Designing a nanobody against a Paenibacillus DUF3221 domain-containing protein

Target, a DUF3221 domain-containing protein from Paenibacillus: MKPLLLALLIAMAFTTGCTTSSQKAEPQNKEQNNDSEEFRIDEGRIVEKTMRWENTYLVLLIPNLSKEEVMTKTRNQLVEENKEQDIAYYFVDKKLYNTLDIGQQVRVKAELHQLEPYPPIRSAIKLEVLE

Starting nanobody, numbered sequentially along the chain: QVQLVESGGGLVQPGGSLRLSCAASGSTSSIRLMGWYRQAPGEQRESVASMFGGHVSNYADSVKGRFTISRDNAKNTVALQMNSLKPEDTAVYYCHALASARGEVVEYWGQGTQVTVSS

Predicted structure:
């Protein structure tokens, strides 16, 4: 009888069932941390402000866009030229919307799930103006 | 195809409370936004509150601090807890949803439930 067979019995669902106990060293005296962190962090420059669906306020962000590009090109040109980037609209509340300007660089914490027209539409949890 | 069914409307005295509920059925997996609009007689329909996913997207200024929207994504239901009700809150309340379908955003509306705040 070979003692090596005991180690394999735990892996099999149908075996005759000797259990090898492994003691886990360790205690972990960890504070339980149960935050659901299902969100994304995005950055981009505001290219468009628009309202849809009766008081739904949207800003269009394009990543890696210079302020000069916003000043010299149309929204449609910018979207077409940057299709490979993560372009999206973001829902923001009315008060925040009224403080934002086209050309600002922003960082957005947003819901992972989105409405999926093109560009997709996301909900901002938090938006910070960077410049 | 999504159907929205409201419940919980009724008559209540000023200062009272009501809880509205909206259940979505049908092709619900593409719903991202759910919320409430209201329309008083002779007025335009206005947004009251909405949630995108698990987060509140909007409250109307007139209801902040008195109304609370909540959503159970597993059941595709949204509720509106309405406290400290005023005669000005009298309206038909409509459930509203936005969903994705074939690269477009589709709106769905419930039939409405009447809320009347009166002594």
């Amino acid at each position: 009888m070979k003692p090596l067979l005991l180690a394999l019995l735990i892996a099999m669902a149908f075996t005759t069932g000797c259990t090898t106990s492994s003691q886990k060293a360790e205690p972990q005296n960890k504070e339980q941390n149960n935050d659901s962190e299902e969100f994304r962090i995005d950055e981009g420059r505001i290219v468009e402000k628009t309202m849809r669906w009766e008081n739904t306020y949207l800003v269009l962000l394009i990543p890696n866009l210079s302020k000069e590009e916003v000043m010299t090109k149309t929204r449609n040109q910018l979207v077409e030229e940057n299709k490979e980037q993560d372009i999206a609209y973001y829902f923001v509340d009315k008060k925040l919307y009224n403080t934002l300007d086209i050309g600002q660089q922003v960082r957005v914490k947003a819901e992972l799930h989105q409405l999926e027209p093109y560009p997709p539409i996301r909900s901002a949890i938090k938006l910070e103006v960077l410049e | 195809q999504v159907q929205l069914v409201e419940s919980g409307g009724g008559l209540v005295q000023p200062g009272g409370s009501l809880r509205l509920s909206c259940a979505a059925s049908g092709s619900t997996s593409s719903i991202r936004l759910m919320g409430w609009y209201r329309q008083a007689p002779g007025e335009q329909r206005e947004s009251v509150a909405s949630m995108f996913g698990g987060h509140v997207s909007n409250y109307a200024d007139s209801v902040k601090g008195r109304f609370t929207i909540s959503r159970d994504n597993a059941k595709n239901t949204v509720a509106l807890q309405m406290n400290s009700l005023k005669p000005e809150d009298t309206a038909v309340y409509y459930c509203h949803a936005l969903a994705s379908a074939r690269g477009e955003v589709v709106e769905y509306w419930g039939q409405g439930t009447q809320v009347t705040v009166s002594s």

All structures and binding effects here are computed, and only experiments could confirm them.

1. Gly53→Ser/Leu98→His changes a CDR2 glycine that grazes target Glu111 and a CDR3 leucine resting on target Trp53 and Leu115. In this variant, the binder's predicted hold on the target is much weaker. Ser53 hydrogen-bonds to Glu111 and His98 to Trp53, but the nanobody shifts, and its Arg32 and Tyr37 lose their bonds to the target backbone. A polar ring may suit the hydrophobic patch poorly. The starting design remains the parent, the best design so far.

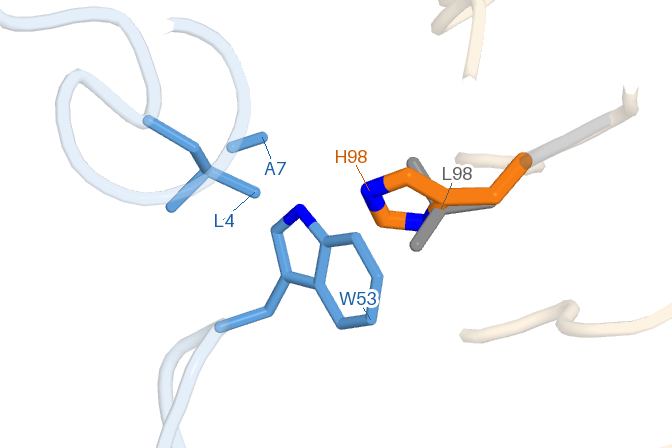
Leu98→His near target Leu4, Ala7 and Trp53, with the old binder laid onto the new pose, the old side chain gray, the new one orange and target residues blue. Each close-up shows one of several predicted models, with close polar atoms joined by dashes; only those that persist from model to model count as bonds in the text.

2. Gly53→Arg/Gly103→Leu replaces the glycine beside target Glu111 and another that skims target Glu116, Pro117 and Tyr118. Modeling suggests that the binder loses affinity. Arg53 lies against target His113 and forms a salt bridge with Asp35, while Leu103 hardly engages. Binder Leu33, Tyr37 and Phe52 each give up a contact, which may outweigh the new bridge.

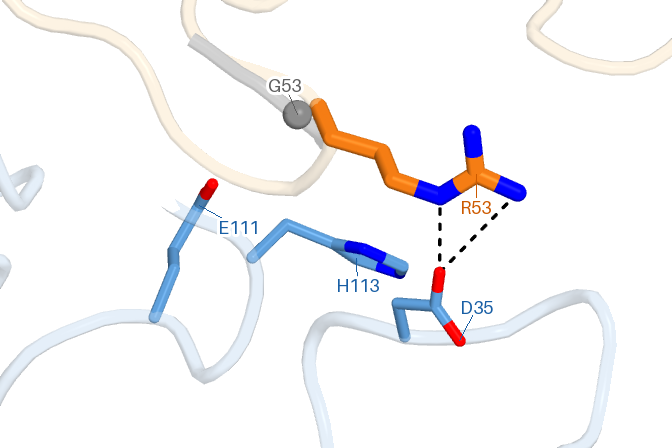
Gly53→Arg with target Asp35, Glu111 and His113.

3. Leu33→Ile/Ser57→Asp/Leu98→Pro/Gly103→Tyr touches all three CDRs. Leu33 sits on target Phe91 and Leu98 on target Trp53 and Leu115, while Ser57 and Gly103 are peripheral. Judged against the parent, the changes confer greatly diminished predicted binding. No reliable pose emerges. Proline could distort the base of CDR3, and Asp57 could be repelled by target Asp93, but both ideas are conjecture.

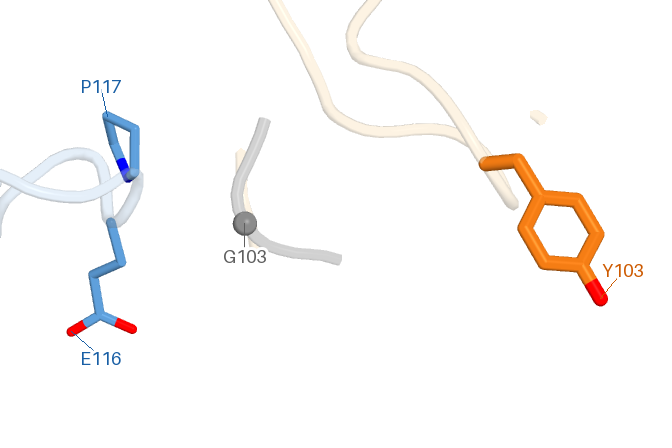
Gly103→Tyr, laid onto the parent's pose, with target Glu116 and Pro117.

4. Ala99→Trp/Ser100→Asn/Gly103→Thr/Glu107→Val reworks CDR3, where Ser100 bonds to the backbone of target Glu116, Glu107 lies against target Trp53, and the other two make only glancing contact. Predicted binding deteriorates. Asn100 keeps its bond, adds one to the backbone of target Gln114 and meets Leu115, but Trp99 and Thr103 find little to touch, and Val107 scarcely reaches Trp53. The contacts do not clearly explain the loss.

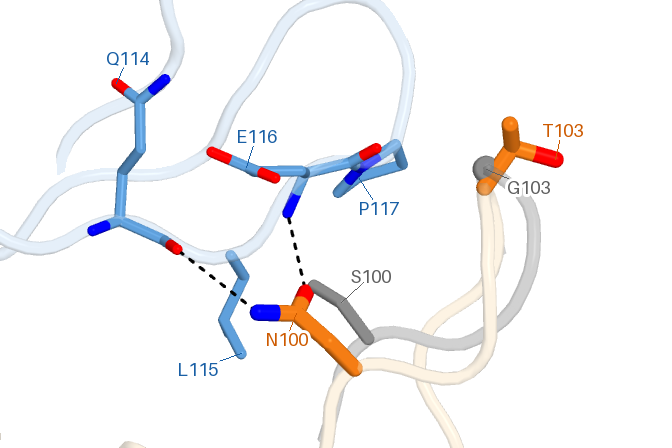
Ser100→Asn/Gly103→Thr along target Gln114, Leu115, Glu116 and Pro117.

5. Arg32→Tyr/His55→Ile replaces two hydrogen-bonding side chains. In CDR1, Arg32 lies along target His113, Gln114 and Leu115 and bonds to the Gln114 backbone; in CDR2, His55 bonds to target Glu111 and touches Ile125. The variant's modeled hold is much weaker. The pose moves, leaving Tyr32 with only Leu115 and Ile55 with only Ile125. Losing the polar contacts probably loosens this part of the interface.

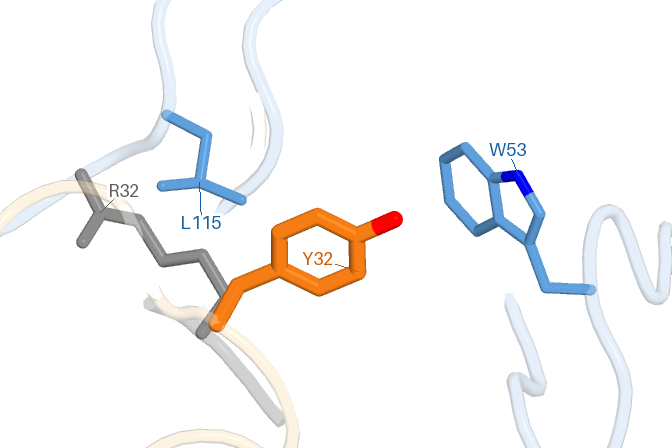
Arg32→Tyr with target Trp53 and Leu115, the old binder laid onto the new pose.

6. Arg32→Trp/Ser100→Asp changes the binder residues that bond to the target backbone at Gln114 and Glu116. Modeling suggests a large loss of affinity. The nanobody cannot be placed with confidence. A rigid indole may be hard to fit against this loop, though its effect cannot be separated from the aspartate's.

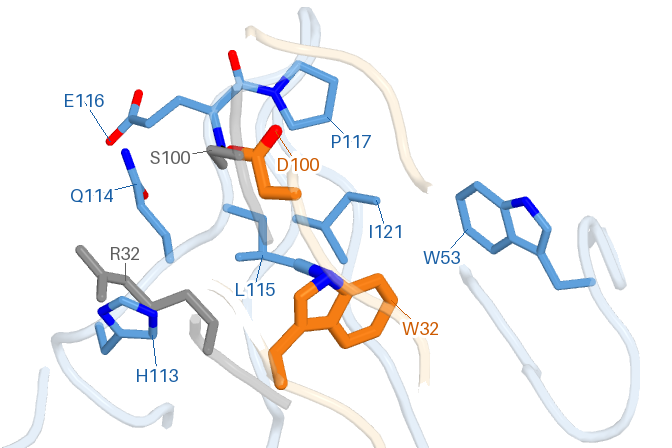
Arg32→Trp/Ser100→Asp with target Trp53, Ile121 and the loop from His113 to Pro117.

7. Phe52→Gln/Val105→Trp alters two hydrophobic contacts. Phe52 nestles among target Phe91, Glu111, Gln114, Leu115 and Ser123, and Val105 among target Trp53, Leu115 and Pro117. Relative to the parent, the pair confers sharply diminished predicted binding. There is no dependable pose to inspect, but glutamine would give up aromatic packing, and tryptophan may overfill the valine's site.

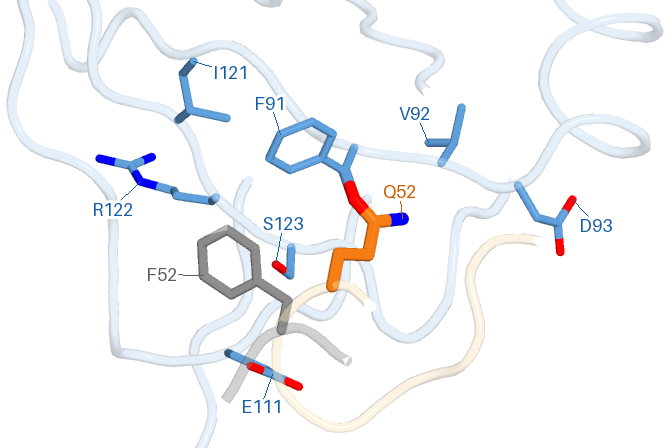
Phe52→Gln with target residues including Phe91, Glu111 and Ser123.

8. Ser57→Tyr/Glu107→Asp changes a CDR2 serine just within reach of target Phe91, Asp93 and Ser123, and the glutamate on target Trp53. Predicted binding improves greatly. Binder Tyr57 lies against target Thr56, Phe91, Val92 and Asp93, and hydrogen-bonds to the backbone of target Tyr57 and Val92. Asp107 stays on Trp53, while binder Leu33 and Phe52 each lose a contact. The tyrosine is the likelier contributor, since its ring spans a gap and delivers a hydroxyl to the main chain. This variant becomes the parent.

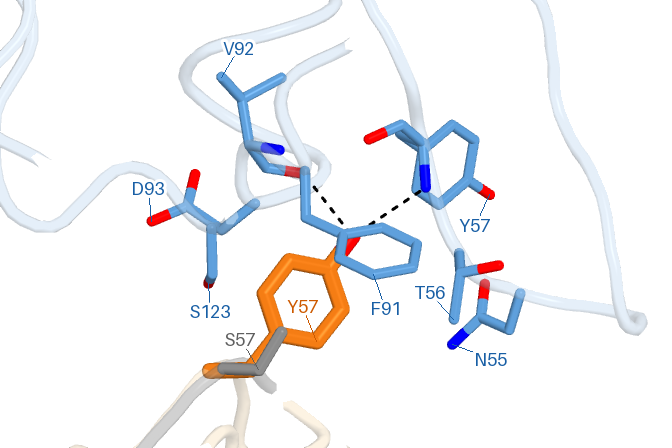
Ser57→Tyr with target residues including Thr56, Tyr57, Phe91, Val92 and Asp93.

9. Arg32→Gln/His55→Asp replaces the arginine along target His113 to Leu115 and the histidine that now bonds to both target Glu111 and Ser123. In this variant, the predicted hold is far weaker, and no trustworthy pose is found. A carboxylate at binder position 55 would face Glu111, plausibly turning a hydrogen bond into repulsion, though Gln32 may also contribute.

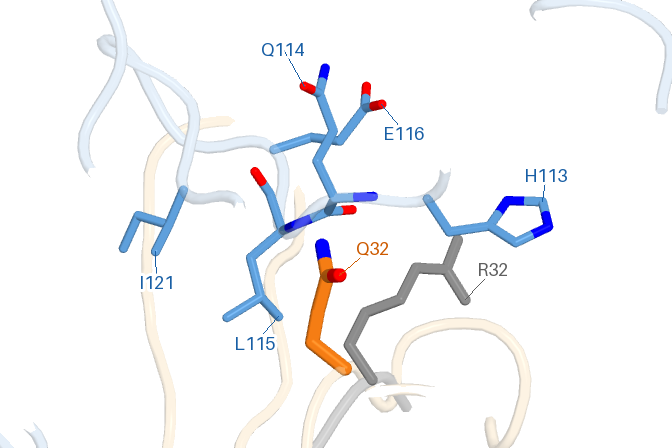
Arg32→Gln, laid onto the parent's pose, with target His113 to Glu116 and Ile121.

10. Ala99→Gly/Asp107→Glu removes a methyl group that grazes target Leu115 and restores the longer acid beside target Trp53. Modeling suggests that the binder gains affinity. Neither new residue makes much contact, but binder Ser100 now settles against target Glu116. Glycine may let CDR3 adjust its backbone, although the contacts offer little explanation. Both changes pass into the new parent.

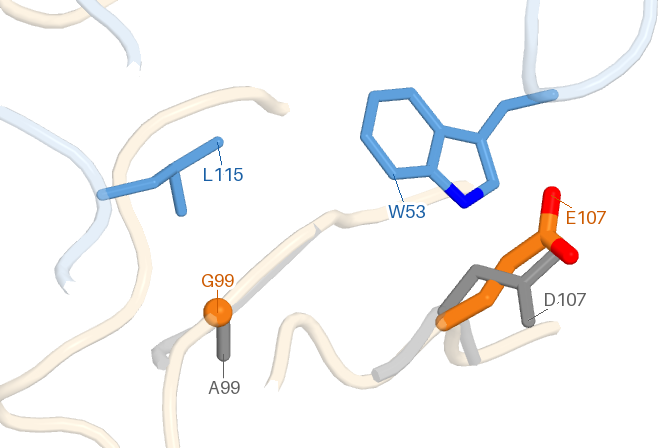
Ala99→Gly/Asp107→Glu with target Trp53 and Leu115.

11. Tyr57→Met/Glu107→Phe exchanges the tyrosine bonded to the target backbone and a glutamate that now only brushes target Trp53. Against the parent, this confers diminished predicted binding. Phe107 does lie on Trp53, but binder Tyr37 and Leu98 lose their contacts with it. Met57 retains only target Phe91, suggesting that hydrophobic bulk alone cannot replace a ring and hydroxyl.

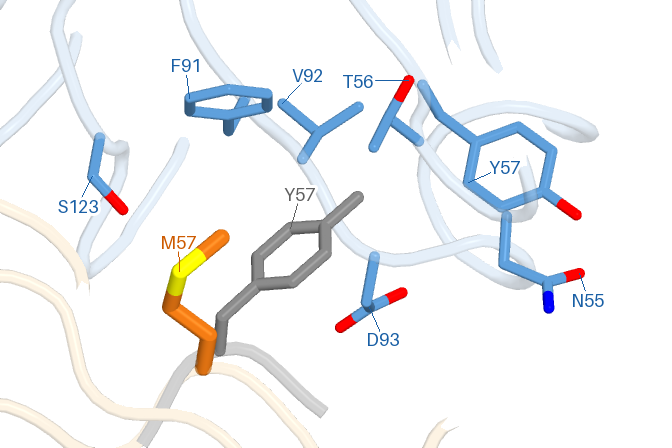
Tyr57→Met with target residues including Thr56, Phe91, Val92 and Asp93.

12. Gly54→Asn/His55→Lys/Tyr57→Arg/Gly103→Phe replaces two lightly engaged glycines, the histidine on target Glu111 and Ile125, and the tyrosine on target Thr56 and Phe91 to Asp93. Computed binding deteriorates severely. Lys55 forms a salt bridge with target Glu37 but no longer hydrogen-bonds to Glu111, and Arg57 bonds only to the backbone of target Asn55. Asn54 and Phe103 add little. Long, flexible cations seem poor substitutes for the two fitted rings.

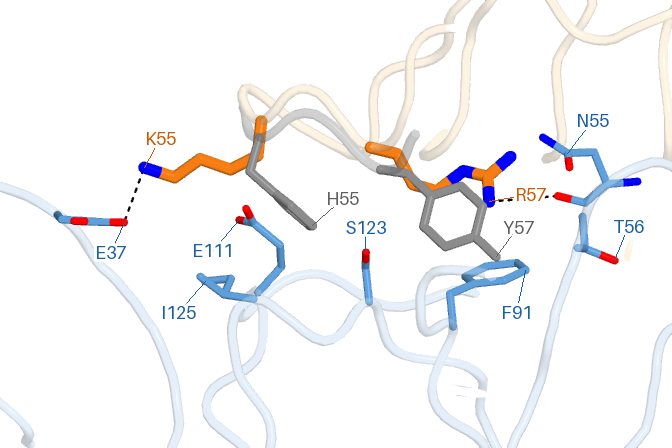
His55→Lys/Tyr57→Arg with target residues including Glu37, Asn55, Phe91 and Glu111.

13. Arg32→Asp/Gly53→Arg/Gly54→Trp/Ser100→Asp changes the residues bonded to the target backbone at Gln114 and Glu116, plus two glycines grazing target Glu111. The variant's predicted hold is stronger, and it becomes the parent. Arg53 and Trp54 both bond to Glu111 through their backbones. Arg53 also hydrogen-bonds to target His113, and Trp54 covers target Glu37 and Glu111. Asp100 keeps the Glu116 bond and meets target Leu115, while Asp32 touches His113 and Leu115 but sits near the like charge of Glu111. The added CDR2 contacts may outweigh that repulsion and some lost packing by binder Phe52. Arg53 and Asp100 each appeared earlier in a losing variant, so the accompanying changes evidently matter.

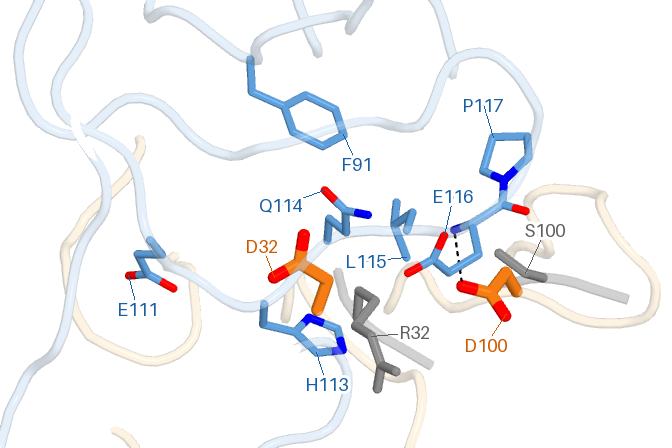
Arg32→Asp/Ser100→Asp with target Phe91, Glu111 and His113 to Pro117.

14. Phe52→Leu/Trp54→Asn removes two CDR2 aromatics, the first on target Phe91 and Ser123, the second on target Glu37 and Glu111. Modeling suggests that affinity falls. Leu52 keeps both partners, whereas Asn54 keeps only its backbone bond to Glu111, and binder Arg53 and His55 each lose a hydrogen bond. The missing indole surface is a plausible cause.

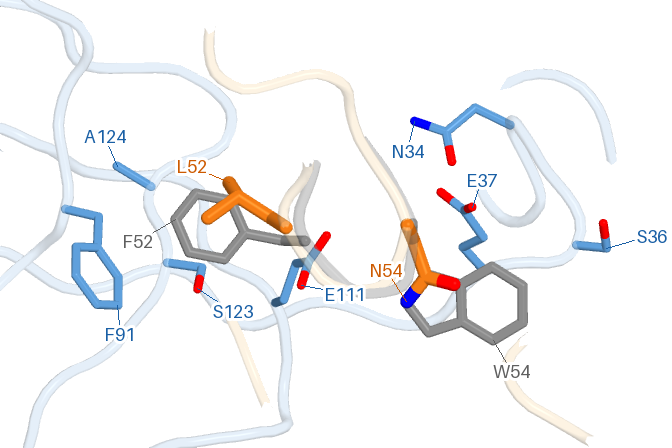
Phe52→Leu/Trp54→Asn with target residues including Glu37, Phe91, Glu111 and Ser123.

15. Tyr57→Phe/Leu98→Ile deletes the hydroxyl bonded to the backbone of target Tyr57 and Val92, and reshapes the side chain on target Trp53 and Phe91. Judged against the parent, it confers greatly diminished predicted binding. Phe57 still lies on target Phe91, Val92 and Asp93, but the backbone bonds are gone, and binder Arg53 and His55 also lose bonds. Ile98 keeps its partners and adds target Thr56. That points toward the hydroxyl, although a cost from β-branching at position 98 cannot be excluded.

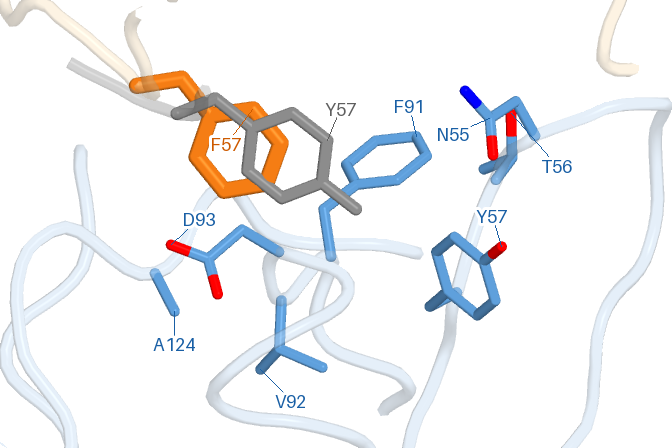
Tyr57→Phe with target residues including Tyr57, Phe91, Val92 and Asp93.

16. Arg53→Trp/Asp100→Glu changes the arginine bonded to target His113 and the aspartate that touches target Leu115 and bonds to the Glu116 backbone. Predicted binding deteriorates. The new tryptophan rests on His113 and Glu100 on Glu116, but neither hydrogen-bonds to that partner, and binder His55 loses target Ser123 and Ala124. Packing alone seems insufficient here, and the extra methylene at position 100 may overshoot the backbone.

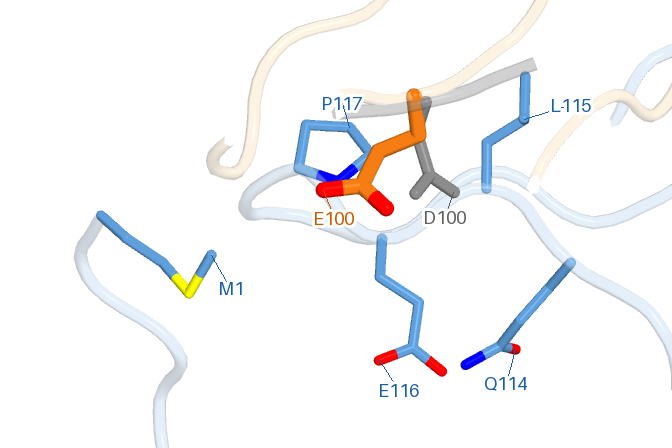
Asp100→Glu with target Met1 and Gln114 to Pro117.

17. His55→Tyr/Tyr57→Thr replaces the histidine engaging target Glu111, Ser123, Ala124 and Ile125, and the tyrosine spanning target Thr56 and Phe91 to Asp93. In this variant, the modeled hold is much weaker. Tyr55 keeps its backbone bond to Glu111 and some packing but lacks the histidine's side-chain bonds, and Thr57 hardly reaches Asp93. The pose shifts, breaking the salt bridge from binder Arg45 to target Glu54. Probably neither replacement puts its polar group where the target can use it.

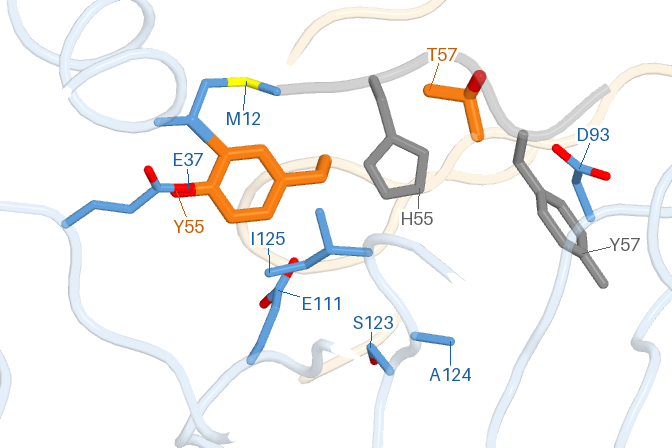
His55→Tyr/Tyr57→Thr with target residues including Asp93, Glu111, Ser123 and Ile125.

The best design overall is variant 13, which is predicted to bind far better than the start and has a confidently modeled interface. It carries Arg32→Asp/Gly53→Arg/Gly54→Trp/Ser57→Tyr/Ala99→Gly/Ser100→Asp.

Final sequence: QVQLVESGGGLVQPGGSLRLSCAASGSTSSIDLMGWYRQAPGEQRESVASMFRWHVYNYADSVKGRFTISRDNAKNTVALQMNSLKPEDTAVYYCHALGDARGEVVEYWGQGTQVTVSS

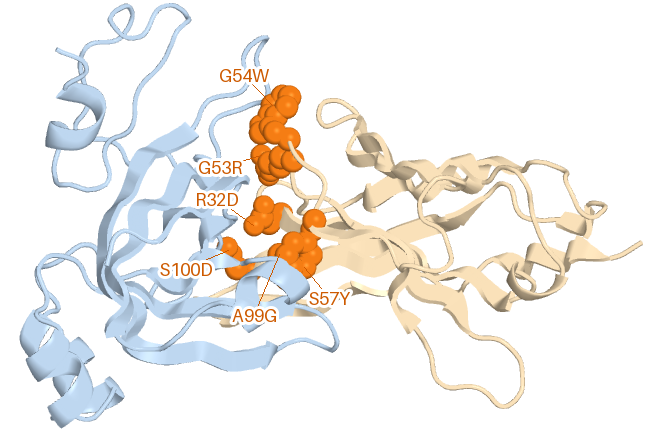
The final complex, with the target pale blue, the binder pale orange and side chains that differ from the start as orange spheres.

The predictions favor a binder that grips this target mainly through CDR2. The clearest preference is tyrosine at 57, with its ring on target Phe91 and its hydroxyl bonded to the target backbone. Next come histidine at 55 for target Glu111 and Ala124, and a hydrophobic side chain, preferably phenylalanine, at 52. Arginine at 53 and tryptophan at 54 extend the interface to target His113 and Glu37, though their support is as a set with the aspartates at 32 and 100.

In CDR3, the favored design places Leu98 and Val105 against target Trp53, glycine at 99, and a short hydrogen-bonding side chain at 100 for the backbone of target Glu116. Framework Arg45 and Ser47 add polar contacts with target Glu54 and Asn55.

The predictions argue against replacing binder His55, Tyr57 or Leu98, against aromatics at 32, and against enlarging Gly103, where added bulk finds little to touch. Because every variant combines changes, these preferences are inferences. The recurring pattern is that added bulk or a new salt bridge does not make up for losing the hydrogen bonds of binder His55 and Tyr57.